User: My starting design is an 87-residue minibinder against a stress protein from Sphingomonadaceae. How does it sit on the target?

Target: MMQKTGWMCAIPVMAALVALGTSPAQATEMKGKFIHHVYFWLKHPNNIQDREKLVTGLKTLASIKTIRAHHIGKPAATDRPVIDRSYSISWMLVFDNKADQDAYQVDPVHLAFVEKVSPVWDRVIVYDSEAID

Starting design: MNLDEFSEESQKAIREAAKILEEIVEENPNLSPSEQIDILAEKLKDKGPTQAWIAIVYGAYDLVGDDEEEFREIIRKLGKDNPQFLV

Computed backbone of the complex, before any changes:
């Protein structure tokens, strides 16, 4: 892999075409991956400055080298009875394994984020999941 | 170790914790690193919880550093009592 593809080809291959008429954006299995998914409830959900502080802080975490993918979200405009729209902001991370998530928890960037930003949230829920296979 | 990411108060807490931990190790050389870190955590109970958490993490790293398995076990144990920082 490293010798064949160097440092520049892995992402394009995952999103890239494999054959004419085949979309590389078809569903890609995250085999072996660890997903860390956080839902934040802000102390003051209508305070724009607090929301911006959380979102800006989460963007600084994306520089942590063990993170393979991330998503910052808000409740979607969906309303089926099973949908919980009560959170303010969601934060989803993909890691190669549990050890990389453990390293993220103690990374200086993450610790500084918690120090600076944690006063804006009231509650969090975390769903950590491992790939079944 | 990049302390510039933290507030001045947290940087101070990290330095104070390092000094306290040296004393703990000297006074308790037969305790395990995990037990020594438990004593550190107790001595930092009057700090803000975020500053205490950061200082303890750095203290554990200083104590067992290159033993990643032991470091993770110490952090996992302490994290059970501090779930608000495991975001």
């Amino acid at each position: 892999m490293m010798q064949k593809t160097g440092w520049m080809c892995a992402i394009p291959v995952m999103a890239a075409l494999v054959a004419l008429g085949t979309s590389p954006a078809q569903a890609t299995e995250m085999k072996g991956k660890f997903i860390h998914h956080v839902y934040f409830w802000l102390k003051h959900p209508n305070n724009i400055q607090d929301r911006e502080k959380l979102v800006t802080g989460l963007k600084t975490l994306a520089s942590i080298k063990t993170i393979r993918a991330h998503h910052i979200g808000k409740p979607a405009a969906t309303d089926r009875p099973v949908i919980d729209r009560s959170y303010s902001i969601s934060w989803m991370l993909v890691f190669d394994n549990k050890a990389d998530q453990d390293a993220y928890q103690v990374d200086p960037v993450h610790l500084a984020f918690v120090e600076k930003v944690s006063p804006v949230w009231d509650r969090v829920i975390v769903y950590d999941s491992e790939a079944i296979d | 170790m990049n302390l510039d990411e933290f507030s001045e108060e947290s940087q101070k807490a990290i330095r104070e914790a390092a000094k306290i931990l040296e004393e703990i190790v000297e006074e308790n050389p037969n305790l395990s690193p995990s037990e020594q870190i438990d004593i550190l955590a107790e001595k930092l109970k009057d700090k803000g919880p975020t500053q205490a958490w950061i200082a303890i993490v750095y203290g554990a790293y200083d104590l067992v550093g290159d033993d990643e398995e032991e470091f993770r076990e110490i952090i996992r144990k302490l994290g059970k009592d501090n779930p608000q920082f495991l975001v």

Expert: The structures and binding outcomes discussed here are all computed predictions, with no experimental measurement behind them. The binder lies mainly along a helical stretch of the target. Its Phe6, in the opening loop, rests against target Pro108, Leu111 and Ala112, while its Ser7 and Ser10 hydrogen-bond to target Glu115.

From the binder's third helix, Thr50 and Ile54 also touch Glu115, Val57 meets target Val106 and Leu111, and Tyr58 meets Leu111. In its fourth helix, Phe71 lies against Val106 and Arg72 against target Asp102. The binder's last residue, Val87, hydrogen-bonds through its backbone to target His36 and nestles among target Phe40, Trp121 and Val124.

User: What does F6W/S7A/R72F do?

Expert: Predicted affinity is lower than for the starting design, which stays in place. The new design cannot be placed reliably on the target, so only the old contacts offer clues. Tryptophan may crowd the space Phe6 fills, and alanine lacks the hydroxyl that Ser7 offers target Glu115. Phenylalanine also removes a positive charge beside target Asp102. With three substitutions together, none can be singled out.

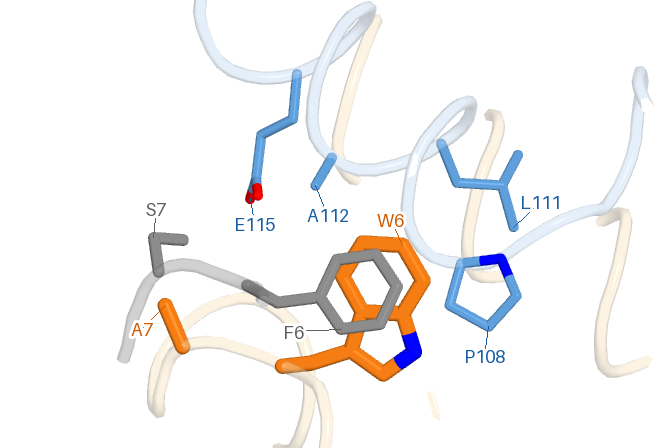
F6W and S7A are shown near target Pro108, Leu111, Ala112 and Glu115, with old side chains gray, new ones orange and target residues blue. Only one of the repeated predictions is pictured each time, with dashes for its possible hydrogen bonds; the discussion ignores those that don't recur across predictions.

User: And S10V/F71I/V87F?

Expert: This design also has lower predicted affinity than the start and is set aside. Its position on the target is uncertain. Valine cannot make the side-chain hydrogen bond from Ser10, in the first helix, to target Glu115. Isoleucine replaces the ring against target Val106, and phenylalanine adds bulk among target Phe40, Trp121 and Val124. Any of these could contribute.

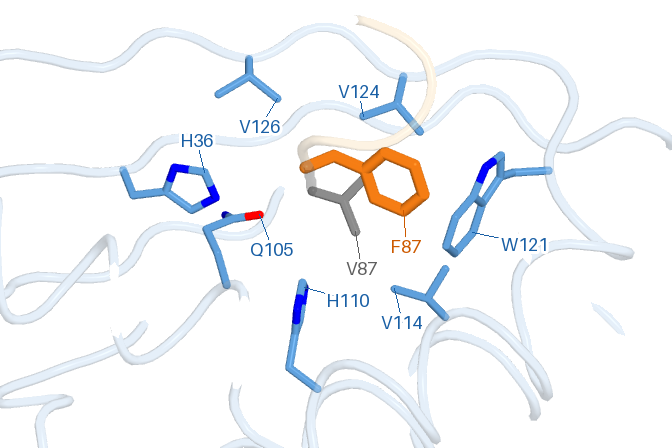
V87F is shown with target residues including His36, Trp121 and Val124.

User: How does Q36L/V87M fare?

Expert: Predicted affinity is higher, and both substitutions carry forward. Binder position 36, in the second helix, has no consistent contact with the target as either glutamine or leucine. Met87 keeps the contacts of valine, reaches target Phe113 and Val114, and adds backbone hydrogen bonds to target Gln105 and His110. A longer nonpolar side chain plausibly fills this hydrophobic pocket better, though a contribution from Leu36 cannot be excluded.

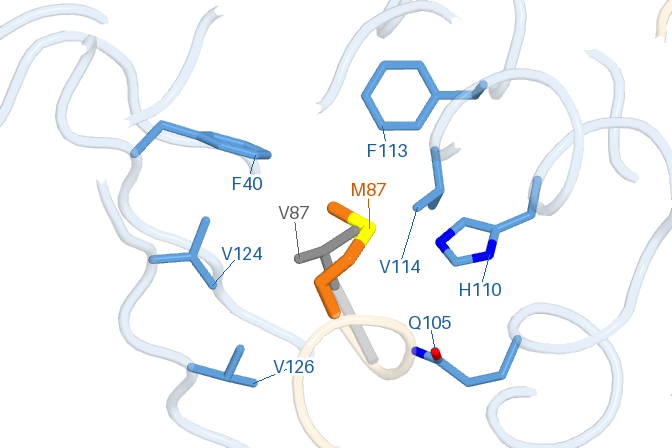
V87M is shown with target residues including Phe40, Gln105, His110, Phe113 and Val114.

User: What about Q51R?

Expert: It lowers predicted affinity relative to the best design so far, so Gln51 stays. In that design, this third-helix glutamine hydrogen-bonds to target Glu115. Arginine might seem a natural partner for a glutamate, but the substituted binder has no dependable placement, and there are no new contacts to explain the result.

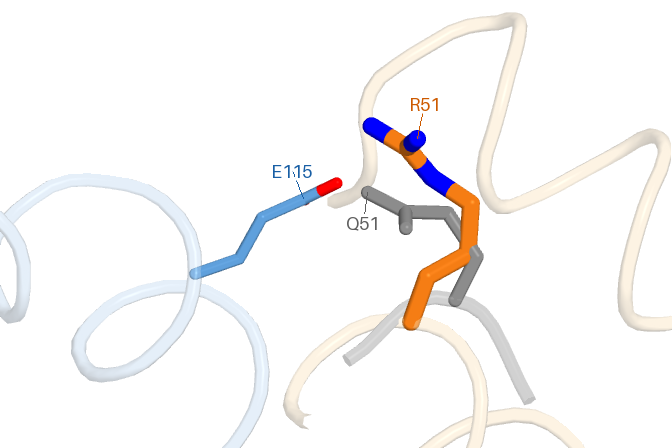
Q51R is shown beside target Glu115.

User: What happens with V57M?

Expert: Predicted affinity is far lower, and Val57 is retained. The short, branched valine sits in the third helix against target Val106 and Leu111. With methionine, how the two proteins meet becomes unclear. One reading is that the helices approach too closely here to admit a longer side chain, even a hydrophobic one.

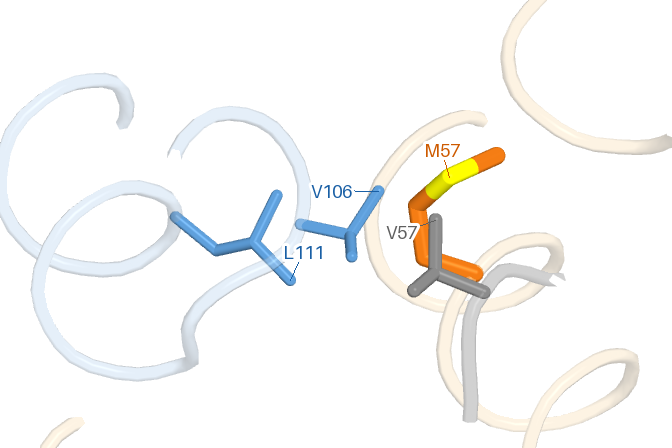
V57M is shown with target Val106 and Leu111.

User: What does R72F do by itself?

Expert: Alone, it gives higher predicted affinity and joins the best design so far. Arg72 touches only target Asp102, whereas Phe72 keeps that contact and extends over target Ala103 and Val106. A nonpolar side chain seems to suit this patch despite the nearby acid. This also suggests that the loss with F6W/S7A/R72F involves one or both of the other substitutions.

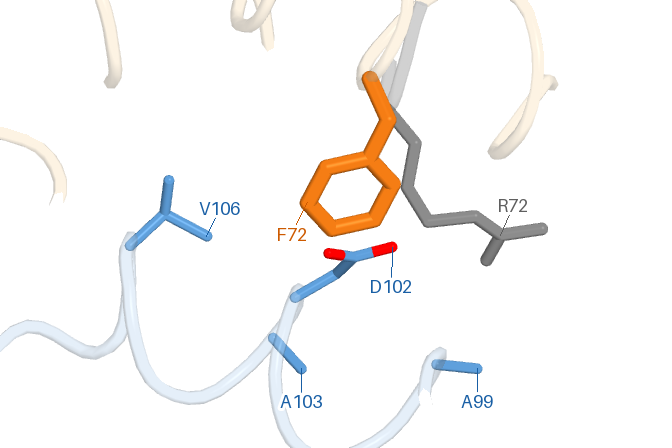
R72F is shown with target Ala99, Asp102, Ala103 and Val106.

User: And M87I?

Expert: Predicted affinity is far higher, so Ile87 carries forward. In the design it is made from, Met87 contacts target Phe40, His110, Trp121 and Val124, with backbone hydrogen bonds to target His36 and Gln105. Ile87 lies against Phe40, Val114, Trp121 and Val124, and its backbone bonds to His110 as well as His36 and Gln105. Elsewhere, binder Glu5 gains a backbone hydrogen bond to target Lys116.

Isoleucine is larger than valine and less flexible than methionine, so it may fill the pocket while holding the end of the chain in place for hydrogen bonding.

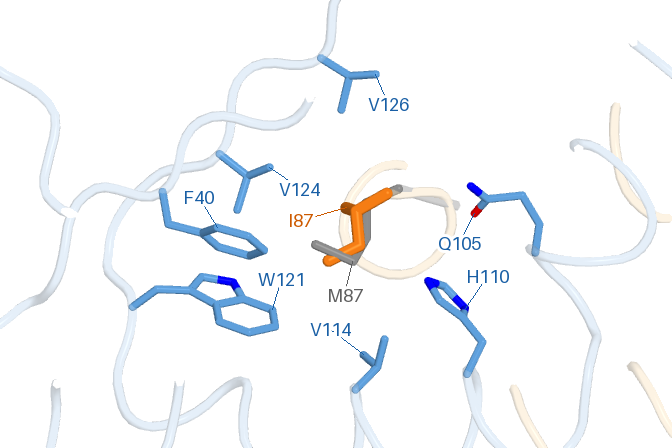
M87I is shown with target residues including Phe40, His110, Val114, Trp121 and Val124.

User: How does F6L compare?

Expert: It comes out lower in predicted affinity, and Phe6 stays. Leucine still touches target Leu111 and Ala112 but no longer reaches Pro108. Other binder contacts shift too: Glu5 trades its backbone bond to target Lys116 for contact with target Pro108 and Val109, and Ile54 replaces Val57 against Leu111. The broad ring probably spans this patch in a way that the smaller leucine cannot.

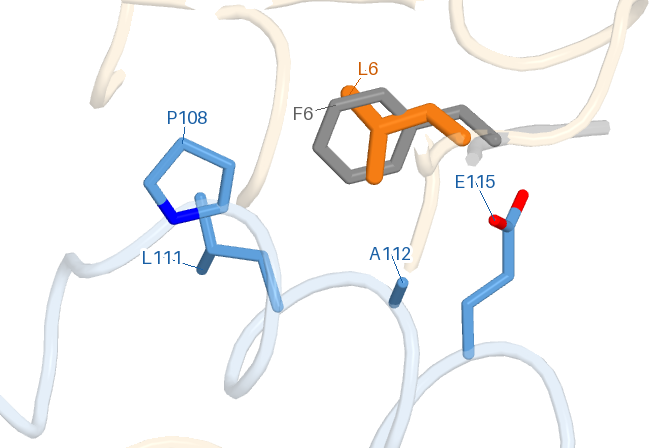
F6L is shown with target Pro108, Leu111, Ala112 and Glu115.

User: What about F72I?

Expert: Predicted affinity is about the same, and the best design so far keeps Phe72. Isoleucine touches target Asp102 but gives up Ala103 and Val106, so those extra ring contacts appear dispensable. The benefit of R72F may owe more to replacing a long, charged side chain with a nonpolar one than to the ring itself.

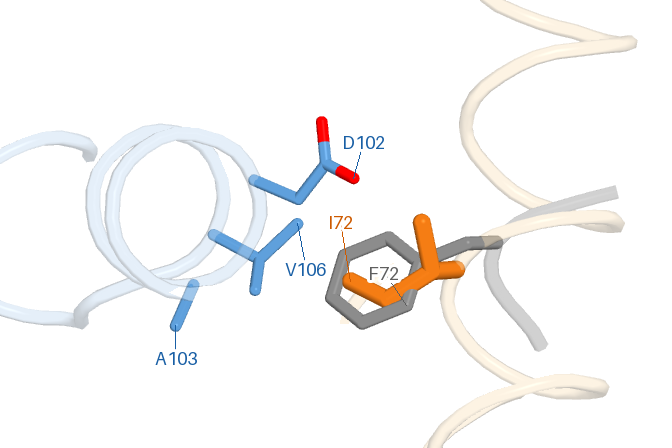
F72I is shown with target Asp102, Ala103 and Val106.

User: What comes of F6L/F72V/L86I?

Expert: The design has far lower predicted affinity, and none of the three is kept. Leu6 now touches only target Ala112, and Val72 only target Asp102. Binder position 86, in the closing loop, meets target Gln105 as either leucine or isoleucine. The backbone bond from binder Glu5 to target Lys116 disappears. F6L is unfavorable alone and probably accounts for part of the drop, but the remainder cannot be divided between the other two.

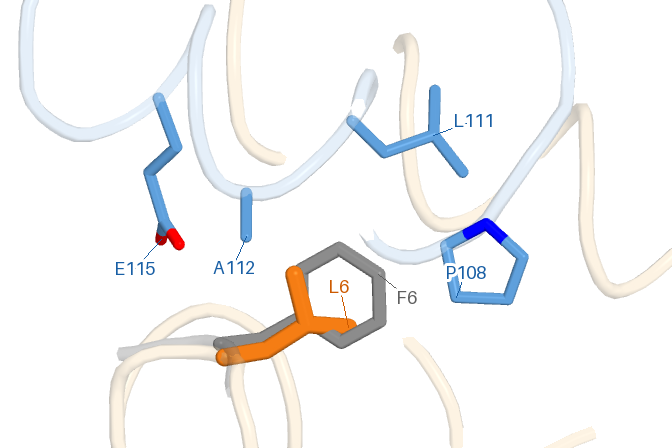
The F6L substitution of this design is shown with target Pro108, Leu111, Ala112 and Glu115.

User: And M1F/T50I/Q51E?

Expert: Predicted affinity is higher, and all three carry forward. At the binder's amino terminus, Met1 touches only target Pro108, while Phe1 also covers Val109 and Ala112. Ile50 rests against target Glu115 as threonine does, perhaps suiting the nonpolar stem of that side chain. Glu51 replaces a hydrogen bond to Glu115 with a nearby negative charge, which would ordinarily repel it, and binder Glu5 loses its backbone bond to target Lys116. These mixed changes do not reveal which substitution brings the gain.

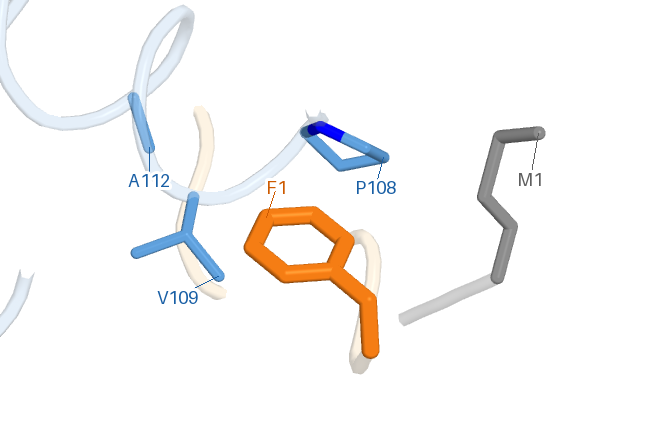
M1F is shown with target Pro108, Val109 and Ala112, with the old binder laid onto the new pose.

User: What does S7N do?

Expert: It lowers predicted affinity, so Ser7 remains. Asparagine keeps both the backbone and side-chain hydrogen bonds to target Glu115 and also presses against it, as binder Phe6 now does. However, binder Phe1 loses target Val109 and Ala112, and binder Glu51 is no longer close to Glu115. The larger side chain may shift how the opening loop sits, even with its hydrogen bonds intact.

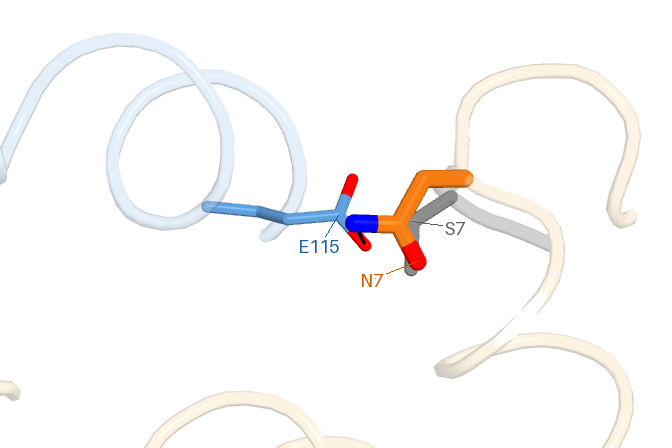
S7N is shown beside target Glu115.

User: And S7T at the same position?

Expert: Predicted affinity is essentially unchanged, and serine is kept. Threonine makes the same hydrogen bonds to target Glu115 and adds some packing against it, with no contact changes elsewhere. Taken with the asparagine result, this suggests that a small side chain bearing a hydroxyl suits the position.

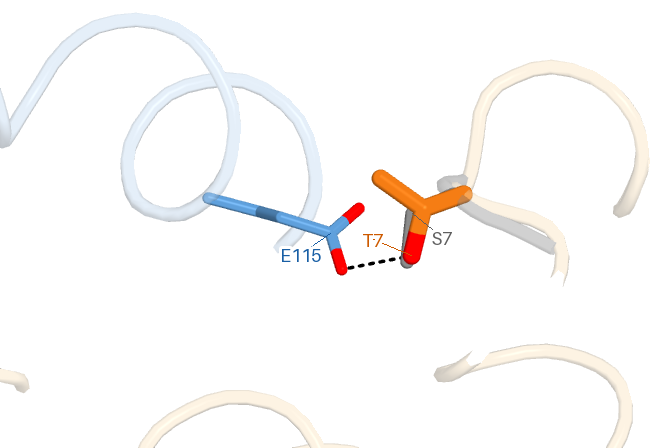
S7T is shown beside target Glu115.

User: How does E51L/I87Y fare?

Expert: Its predicted affinity is far lower, and both substitutions are dropped. Leu51 removes the like charge near target Glu115 but makes no lasting contact of its own. Tyr87 keeps only the backbone bond to target Gln105 and the contact with Val124, losing His36, Phe40, His110, Val114 and Trp121. Binder Phe1 also loses target Val109 and Ala112, and binder Ser7 its backbone bond to Glu115, although binder Glu5 regains its bond to target Lys116.

The likeliest cause is that tyrosine's large ring and polar tip do not fit the pocket, but this design does not separate the two substitutions.

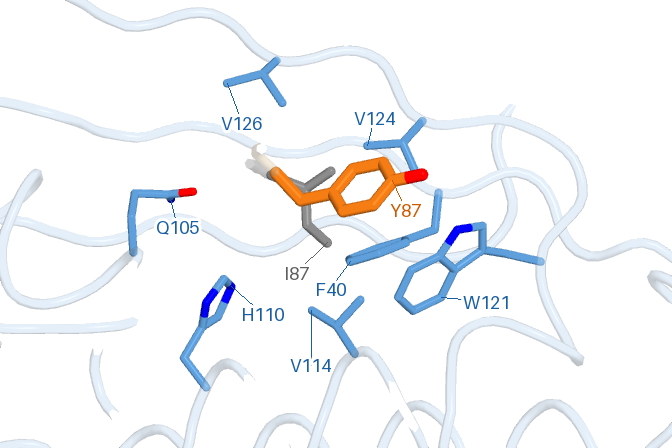
I87Y is shown with target residues including Phe40, Gln105, His110, Trp121 and Val124.

User: What about F6M?

Expert: Predicted affinity is far lower here too, so Phe6 stays. Methionine touches the same target residues, Pro108, Leu111 and Ala112, and its own contacts therefore do not explain the drop. Elsewhere, binder Phe1 loses target Val109 and Ala112, and binder Val57 loses Leu111. A flat, rigid ring may brace this part of the interface better than a flexible chain.

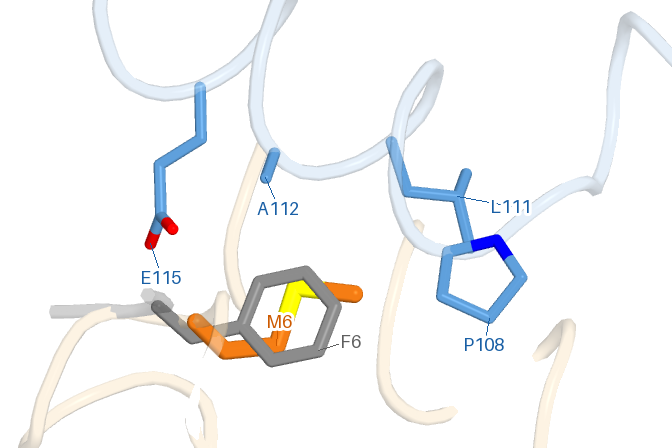
F6M is shown with target Pro108, Leu111, Ala112 and Glu115.

User: What happens with F1T?

Expert: There is little change in predicted affinity, and Phe1 is retained. Threonine gives up the contacts with target Pro108, Val109 and Ala112 and forms no stable ones in their place. The ring at position 1 thus appears to add little. That cautions against crediting it for the gain from M1F/T50I/Q51E, or blaming its lost contacts for the drops in other designs.

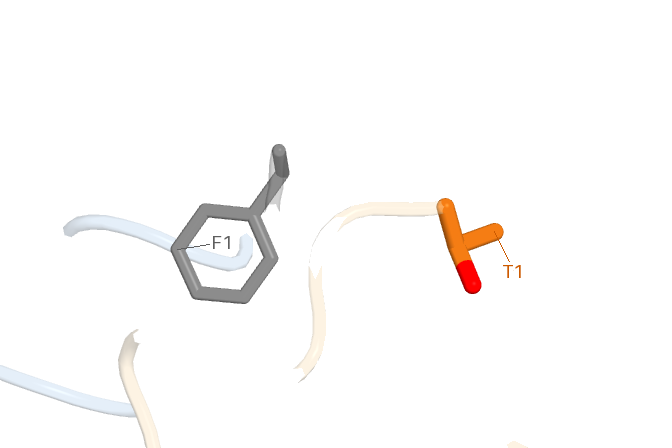
F1T is shown with the old binder laid onto the new pose and no target residue close enough to be drawn.

User: Which design is best overall?

Expert: It is the one carrying M1F/Q36L/T50I/Q51E/R72F/V87I. Its predicted affinity is far higher than that of the starting design, and its interface is modelled with confidence.

Final design: FNLDEFSEESQKAIREAAKILEEIVEENPNLSPSELIDILAEKLKDKGPIEAWIAIVYGAYDLVGDDEEEFFEIIRKLGKDNPQFLI

In this complex, binder Glu5 forms a salt bridge with target Lys116, and binder Ile75 joins Val57, Phe71 and Phe72 around target Val106. Like charges remain close in two places: binder Glu51 near target Glu115, and binder Arg76 near target Lys98.

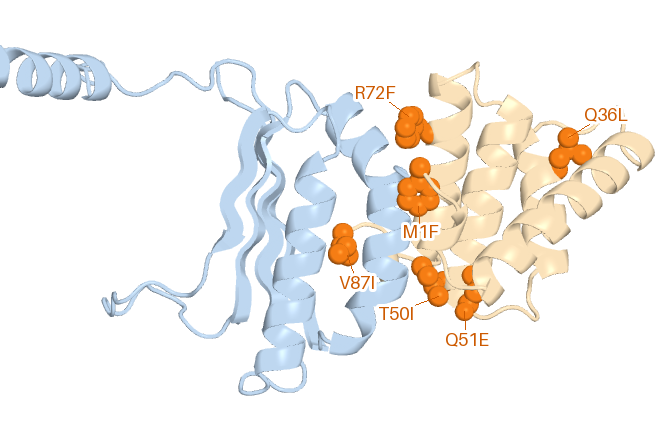
The whole final complex is shown with the target pale blue, the binder pale orange and the side chains that differ from the start as orange spheres.

User: What does this target want from a binder?

Expert: The predictions favor closely fitted hydrophobic side chains near both ends of the binder. At position 87 they favor isoleucine, set among target Phe40, Val114, Trp121 and Val124, with its backbone bonded to target His36, Gln105 and His110. At position 6 they favor phenylalanine across target Pro108, Leu111 and Ala112.

They also favor a compact valine at binder position 57, a nonpolar phenylalanine or isoleucine at 72, and serine or threonine at 7 to hydrogen-bond with target Glu115. Position 1 appears tolerant, and the separate value of binder Leu36, Ile50 and Glu51 is unresolved.

The substitutions to avoid, by these predictions, are leucine or methionine at 6, asparagine at 7, arginine at 51 and methionine at 57. Aromatic residues at 87 also look unfavorable, though they appear only alongside other substitutions.